Stepwise mutations in a minibinder against a DUF664 domain-containing protein

The target was a DUF664 domain-containing protein from Actinomycetes.

Target sequence: MPSLTTLGGTVKHLRWVEVGWFHQVLGAASGDNRRAHQRDSEFVVADHETGTSLGDDYRVACATSRTLAAGHVLDVALPHHRMGQVSLRWIYVHMIEETARHAGQLDILREQIDAAQA

Starting binder: SRREEYRRELRDLIRRMLKEAAKTLPDPEFREMARRILREFEEAERKTGPGRIRPGDYANIAAQVAILMALSGKEDLSEVLRLPQLVILIAI

Predicted structure:
């Protein structure tokens, strides 16, 4: 059954993806560290987390990503702990693909949730 | 509400990107594609009312805009990424 927990968990995961690809690679001075965070827990909504709090965290993470990225040209070479080097262009293409894929999943989930509540 | 603000932002972004593409892309086929997508978006808004478009309708239009921008070589990748991000913010 589709659920608000599954929807929230996907948004929580997407926030961590923003952290891992934009914040950490572009050198945010401080903040969350995706490598220190247990990856399986990215989809698990804690008792204190709500749709509002998860949405706000995601919004803030996206805003931070935009600020960090604005300081670089797209073809800048950036060190990455797993891939060696990536460009900001590559990061954007990857993020567009993954974010759009999950947006489609959330669209389906929201529609199913709304239909069940109607 | 914040969801309504996201819908307005997404609507404005879709319209701006498509209107600019319809005027400025060098390939006339891409210009016509931008006009066709814009007409589809305007029709969807008329049928459901501004601010009442469901995430699914936005996701479909956002995907068409993203494909058009990719095919046209658009370099403003932050705007392209903002489209699915807004769909996500509307859905939650």
């Amino acid at each position: 059954m589709p659920s608000l927990t599954t929807l929230g968990g996907t948004v929580k995961h997407l926030r961590w993806v923003e952290v891992g690809w934009f914040h950490q690679v572009l050198g945010a001075a401080s903040g969350d560290n995706r490598r220190a965070h247990q990856r399986d827990s990215e989809f698990v909504v804690a008792d204190h987390e709500t749709g509002t709090s998860l949405g706000d965290d995601y919004r803030v993470a996206c805003a931070t990503s935009r600020t960090l990225a604005a300081g670089h040209v797209l073809d800048v070479a950036l060190p990455h702990h797993r891939m060696g080097q990536v460009s900001l262009r590559w990061i954007y293409v990857h993020m567009i693909e993954e974010t759009a894929r999950h947006a489609g999943q959330l669209d389906i989930l929201r529609e199913q949730i709304d239909a069940a509540q109607a | 509400s914040r969801r309504e603000e996201y819908r307005r932002e997404l609507r404005d972004l879709i319209r701006r990107m498509l209107k600019e593409a319809a005027k400025t892309l060098p390939d006339p086929e891409f210009r016509e594609m931008a006009r066709r997508i814009l007409r589809e978006f305007e029709e969807a808004e008329r049928k459901t009312g501004p601010g009442r478009i469901r995430p699914g309708d936005y996701a479909n239009i956002a995907a068409q805009v993203a494909i058009l921008m990719a095919l046209s070589g658009k370099e403003d990748l932050s705007e392209v990424l903002r489209l699915p991000q807004l769909v996500i913010l509307i859905a939650i």

All structures and outcomes here came from computation, and none was measured in an experiment.

Step 1. Binder tyrosine 6 was mutated to glutamate, which by the model's reckoning strengthened binding. In helix 1, the tyrosine had rested against the target's Arg59. Glutamate formed a salt bridge with it, probably a better use of that positive charge. This variant became the template, the design on which further mutations were made.

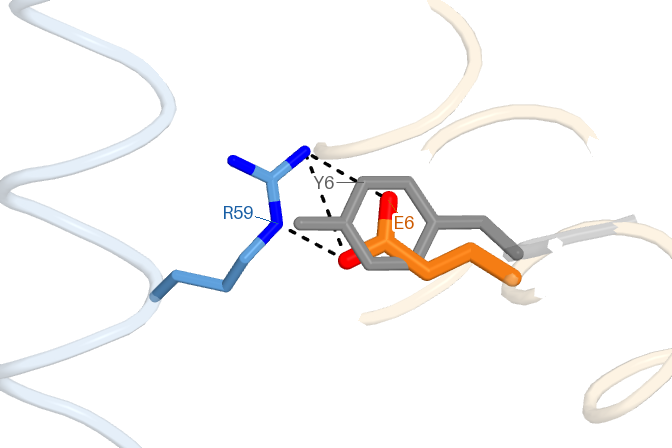
Tyrosine 6 to glutamate beside target Arg59, with the old side chain gray, the new one orange and target residues blue. Each close-up shows one of several predicted models, with close polar atoms joined by dashes; the text goes by what most predictions agree on, which may be fewer bonds.

Step 2. With asparagine 60 changed to serine, the binder was predicted to underperform the template, which was kept. Neither side chain at this helix 3 position touched the target consistently, so the contacts offered no explanation.

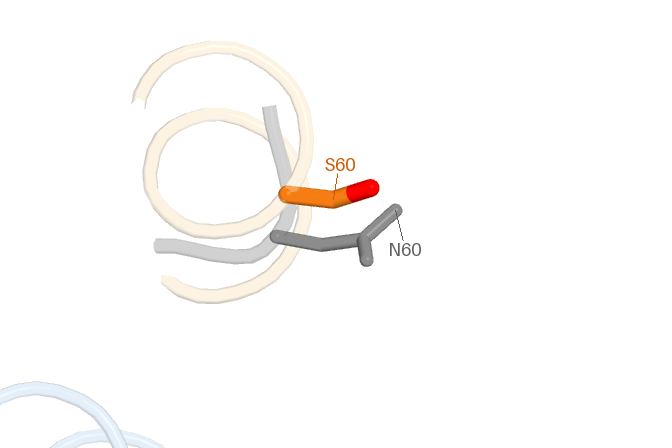
Asparagine 60 to serine, with no target residue close enough to draw.

Step 3. Leucine 71 to methionine, serine 78 to alanine and alanine 91 to isoleucine together came out better in the prediction, making a new template. In helix 4, Ile91 kept alanine's contact with target Leu106 and backbone hydrogen bond to Arg110, while adding packing against Asp107 and Arg110. Binder Ala78 met target Tyr92 as serine had, and position 71 remained out of steady contact. The larger side chain at 91 plausibly helped, but was not tested alone.

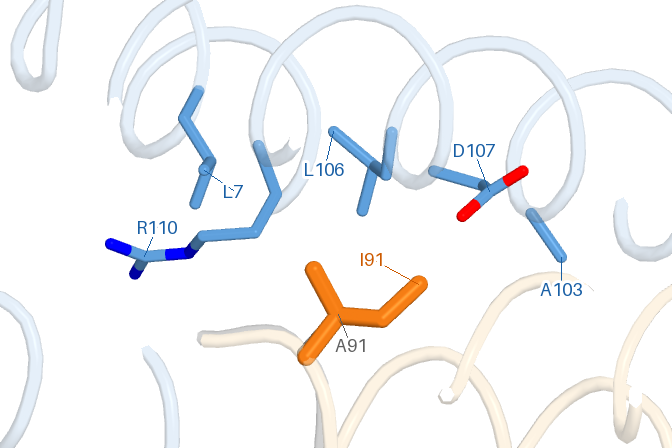
Alanine 91 to isoleucine among target Leu106, Asp107 and Arg110.

Step 4. Arginine 2 to tyrosine, leucine 77 to asparagine and glutamine 85 to leucine gave a far weaker modelled binder, which was dropped. It could not be placed reliably on the target. The old residues had supplied, respectively, a salt bridge to target Asp56, packing around Leu74 and Tyr92, and a hydrogen bond to Glu18. Leucine's side chain cannot make that bond, though the blame could not be apportioned.

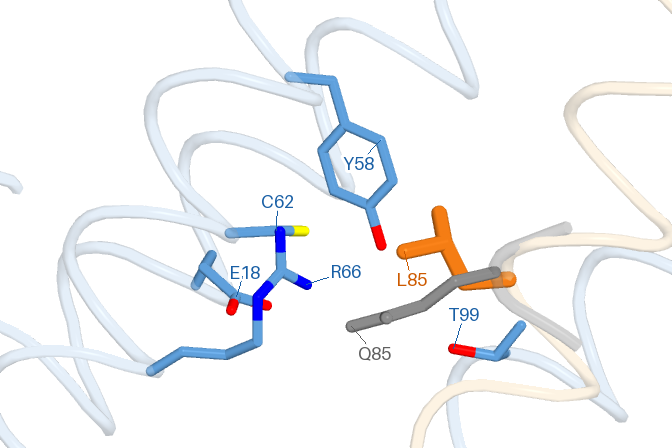
Glutamine 85 to leucine near target Glu18, Tyr58 and Cys62.

Step 5. Carrying leucine 77 to tryptophan and leucine 89 to aspartate, the binder was expected to fall far behind, and the template stood. Trp77 still packed against target Leu74 and Tyr92. Binder Asp89 gained a salt bridge to target Arg59 but lost Gly55 and Tyr58, while binder Glu6 lost its own bridge to Arg59. The new charge may have been a poor trade for nonpolar packing.

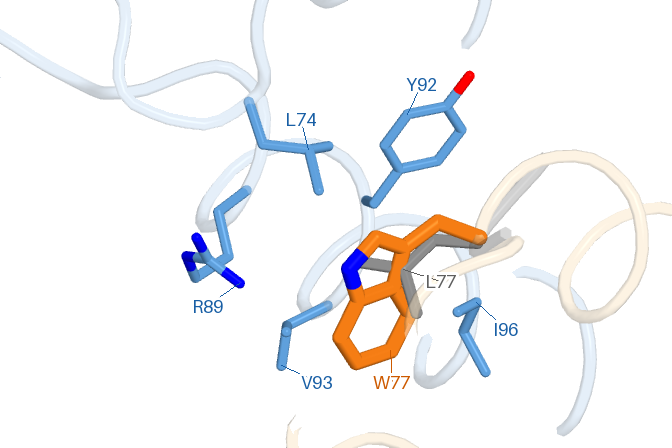
Leucine 77 to tryptophan beside target Leu74, Tyr92, Val93 and Ile96.

Step 6. Alanine 70 to valine with isoleucine 88 to valine improved predicted binding, and both entered the template. In helix 3, Val70 just grazed target Val93 and Ile96. The smaller Val88 retained isoleucine's partners, target Leu14, Tyr58, Ala103 and Leu106, and perhaps fitted that hydrophobic pocket more comfortably. A few contacts elsewhere disappeared, and neither mutation could be credited separately.

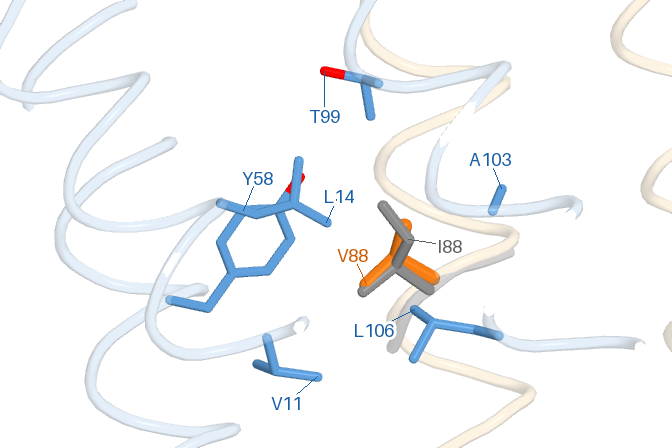
Isoleucine 88 to valine among target Leu14, Tyr58, Ala103 and Leu106.

Step 7. Leucine 77 to proline and alanine 78 to isoleucine made a much weaker binder in the model, and were discarded. Both positions still touched target Tyr92, and 77 still reached Leu74, so the contacts did not explain the drop. Backbone strain or crowding at this end of helix 4 was possible.

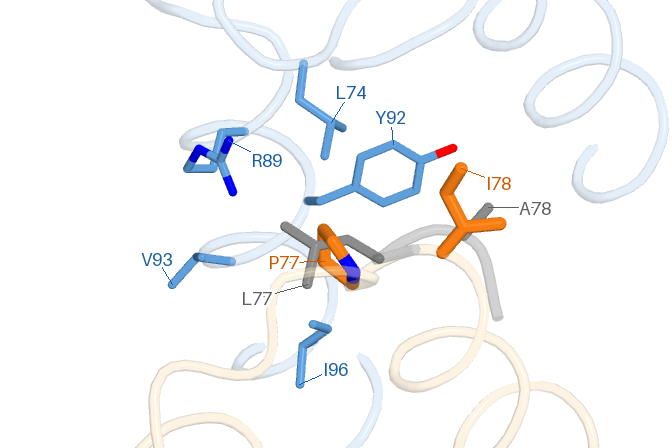
Leucine 77 to proline and alanine 78 to isoleucine near target Leu74 and Tyr92.

Step 8. With isoleucine 92 changed to leucine, the binder was predicted to track the template closely, so isoleucine stayed. Both versions of this terminal residue packed against target Leu7 and Val11, which apparently accepted either hydrophobic shape. Leucine added contact with target Gly51 and a backbone hydrogen bond to Arg110, without clear benefit.

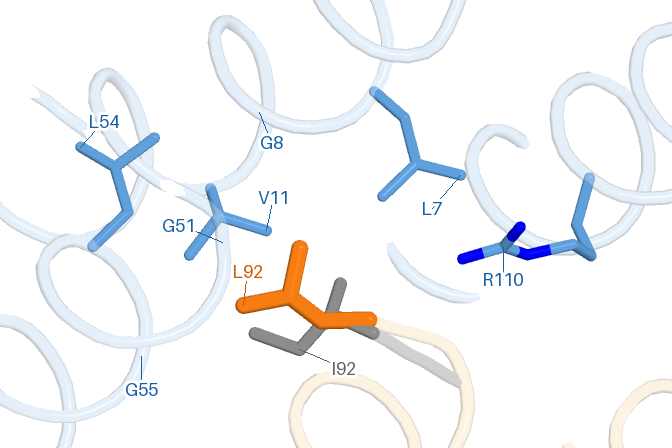
Isoleucine 92 to leucine near target Leu7, Val11, Gly51 and Arg110.

Step 9. Arginine 39 to alanine, alanine 78 to glycine and arginine 82 to tyrosine computed as worse than the template and were set aside. Position 39, in helix 2, had no lasting target contact either way. Binder Tyr82 kept arginine's packing on target Arg66 and hydrogen-bonded to Tyr92, but binder Gly78 lost its hold on that tyrosine. Glycine's flexibility may also have loosened the helix.

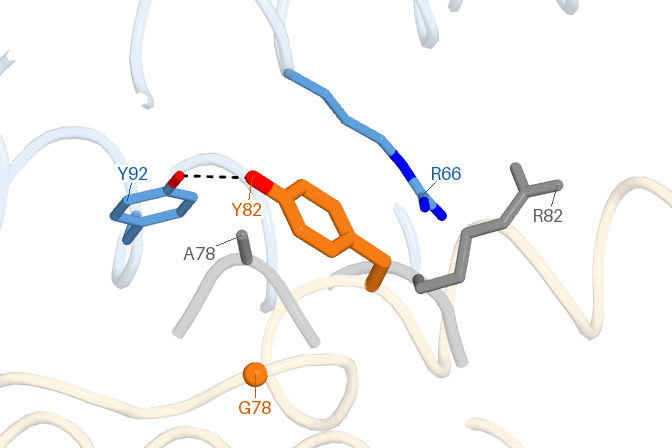
Arginine 82 to tyrosine and alanine 78 to glycine beside target Arg66 and Tyr92.

Step 10. Proline 84 to leucine, valine 88 to leucine and isoleucine 92 to aspartate sharply weakened modelled binding and were not kept. The binder shifted: Leu84 traded target Thr99 for Ile96, Leu88 left its pocket for target Ile96, and Asp92 abandoned target Leu7 and Val11. A charge facing that nonpolar patch, or poorly fitting leucines, could have displaced the helix.

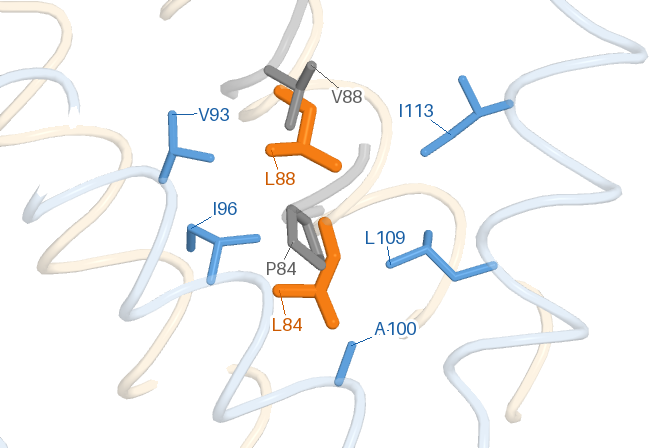
Valine 88 to leucine and proline 84 to leucine near target Val93, Ile96 and Ala100, with the old binder laid onto the new pose.

Step 11. With alanine 78 mutated to proline, the binder was expected to match the template, which remained unchanged. The contact moved from target Tyr92 to target Arg66 and Ala70. Proline is often tolerated in a helix's first turn, which may explain the even trade.

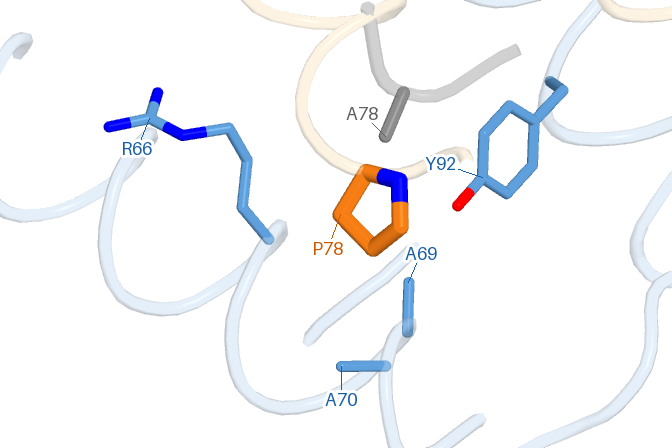
Alanine 78 to proline near target Arg66, Ala70 and Tyr92.

Step 12. Proline 55 to glycine left predicted binding about level and was not adopted. Both residues only brushed target Asp107 from helix 3, suggesting that the ring added little to the interface.

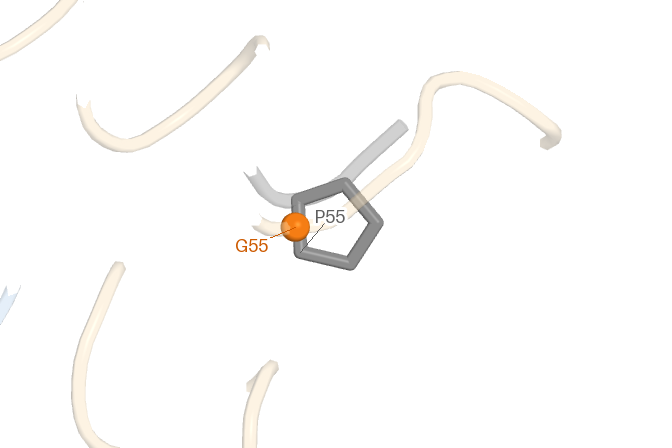
Proline 55 to glycine, with no target residue near enough to show.

Step 13. Leucine 89 to lysine produced, by the model's reckoning, a far weaker binder, and leucine stayed. Lysine still lay against target Arg59, itself positive, but lost Tyr58. Aspartate had also lost that ring in step 5, so this site seemed to prefer hydrophobic packing to either charge.

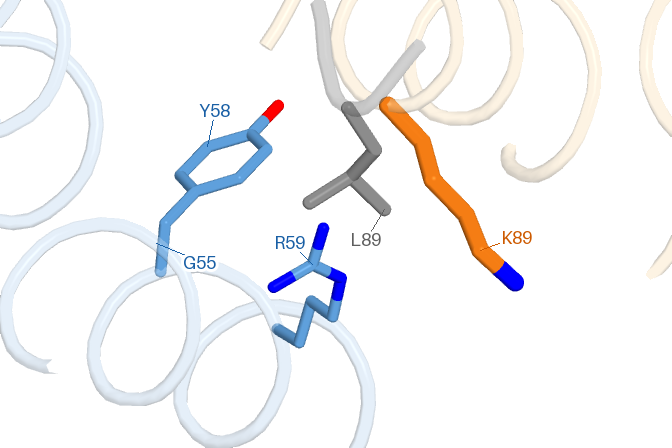
Leucine 89 to lysine beside target Gly55, Tyr58 and Arg59.

Step 14. With arginine 2 changed to lysine, the binder was predicted to keep pace with the template, and arginine was retained. Lysine preserved the positive charge, the salt bridge to target Asp56 and the packing against Arg59.

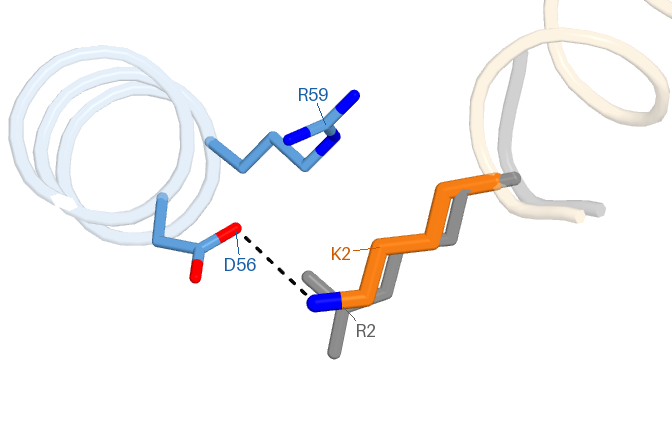
Arginine 2 to lysine beside target Asp56 and Arg59.

Step 15. Arginine 2 to glutamine, glutamate 6 to leucine and leucine 77 to glutamate computed as roughly equivalent to the template, which stayed. The salt bridges to target Asp56 and Arg59 both vanished, and binder Glu77 lost target Leu74 and only skimmed Tyr92. New packing by binder Val70 and Val80 may have compensated. Despite the gain in step 1, none of the three replaced residues appeared indispensable here.

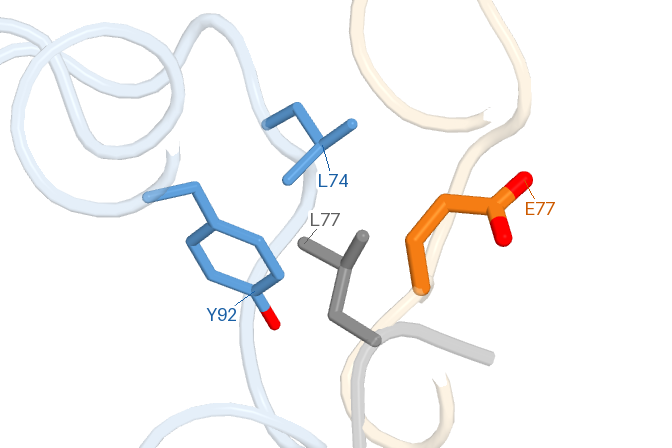
Leucine 77 to glutamate near target Leu74 and Tyr92, with the old binder laid onto the new pose.

Step 16. Arginine 82 to asparagine gave a much weaker modelled binder and was discarded. Arginine had packed against target Arg66 despite their like charges, whereas the shorter asparagine hardly reached it. Binder Glu6 also lost its salt bridge. Reach may have mattered, although tyrosine had kept the Arg66 contact within the weaker variant of step 9.

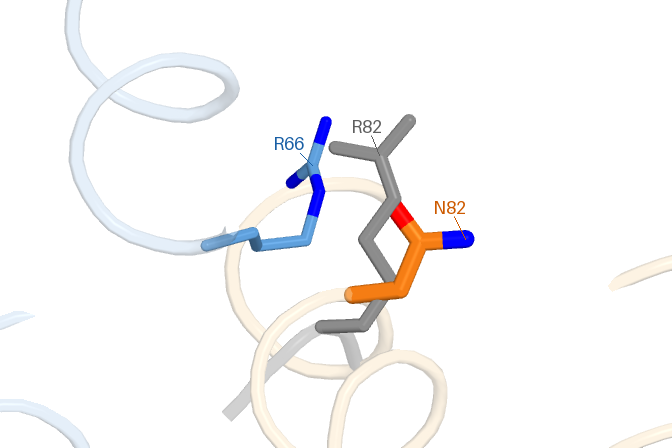
Arginine 82 to asparagine beside target Arg66.

Step 17. Given leucine 77 to glutamine and glutamine 85 to lysine, the binder was expected to trail the template badly, so neither was kept. Gln77 lost steady target contact, while Lys85 replaced the hydrogen bond to target Glu18 with a salt bridge. Since step 15 had tolerated a polar residue at 77, lysine was the likelier problem, perhaps because its charge was costly to bury.

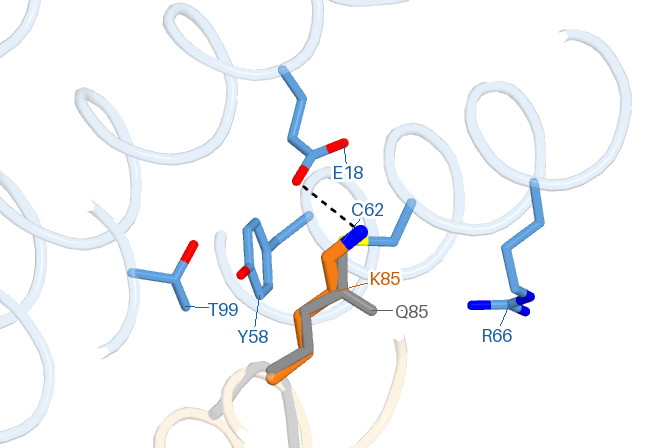
Glutamine 85 to lysine near target Glu18, Tyr58 and Cys62.

Step 18. Glutamate 75 to histidine, alanine 78 to valine and leucine 81 to phenylalanine came out far worse in the prediction and were dropped. His75, in a loop, lost a faint contact with target Leu74, and binder Val78 moved from target Tyr92 to Arg66. Binder Phe81 met the same target residues as leucine: Phe22, Tyr92, Met95 and Ile96. The ring may have crowded them, or a branched residue at 78 may have fitted poorly, as was possible in step 7.

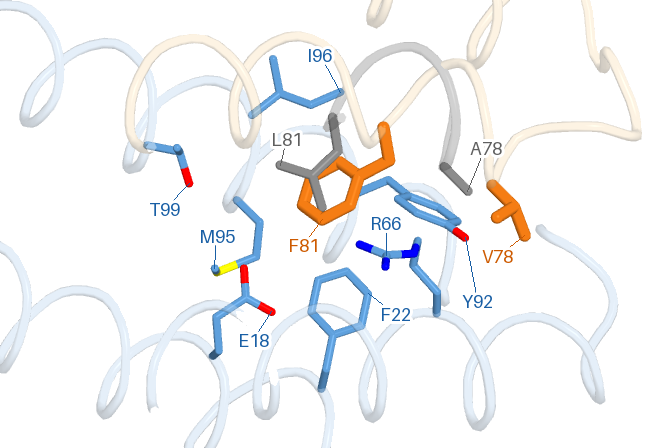
Leucine 81 to phenylalanine and alanine 78 to valine near target Phe22, Arg66, Tyr92, Met95 and Ile96.

Step 19. Isoleucine 91 to phenylalanine was, in the model, as good as the template, and isoleucine stayed. The ring kept the packing on target Leu106, Asp107 and Arg110 and the backbone hydrogen bond to Arg110, suggesting room for either bulky side chain.

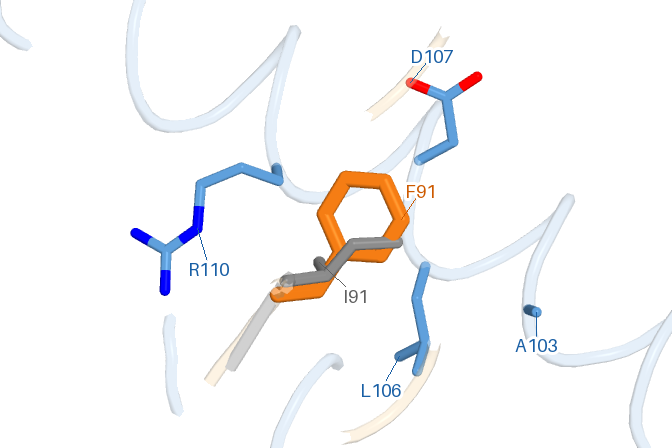
Isoleucine 91 to phenylalanine beside target Leu106, Asp107 and Arg110.

The best design was the template from step 6, carrying Glu6, Val70, Met71, Ala78, Val88 and Ile91. It was predicted to bind far better than the starting binder, with a confidently modelled interface.

Final binder: SRREEERRELRDLIRRMLKEAAKTLPDPEFREMARRILREFEEAERKTGPGRIRPGDYANIAAQVAILMVMSGKEDLAEVLRLPQLVVLIII

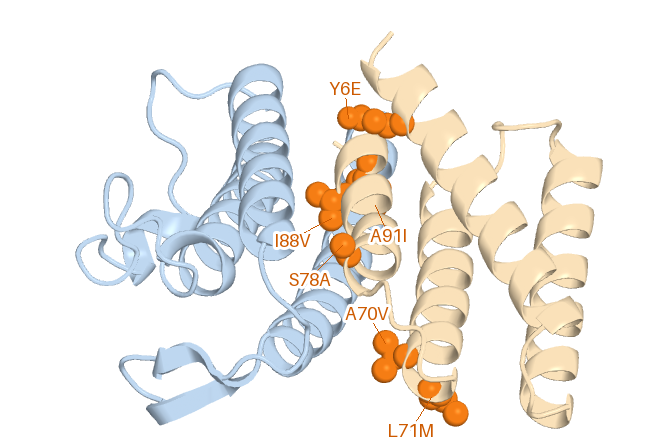
The final complex, with the target pale blue, the binder pale orange and side chains that differ from the start as orange spheres.

The predictions favored an interface carried by binder helix 4 and its tail. Its hydrophobic side chains were Leu81 against target Phe22 and Met95, Val88 in the pocket by target Leu14 and Ala103, Leu89 on target Tyr58, isoleucine or phenylalanine at 91 by target Leu106, and isoleucine or leucine at 92 by target Leu7 and Val11. The preferred polar residues were binder Gln85 facing target Glu18 and binder Arg82 alongside target Arg66. Binder position 78 accepted alanine or proline. Binder Glu6 helped initially, but the helix 1 salt bridges and Leu77 could be given up together.

The predictions argued most directly against lysine at binder position 89, asparagine at 82 and serine at 60. Judged only in combinations, replacing Gln85, putting aspartate at 89 or 92, placing branched residues at 78, and using phenylalanine at 81 or leucine at 84 and 88 also looked best avoided.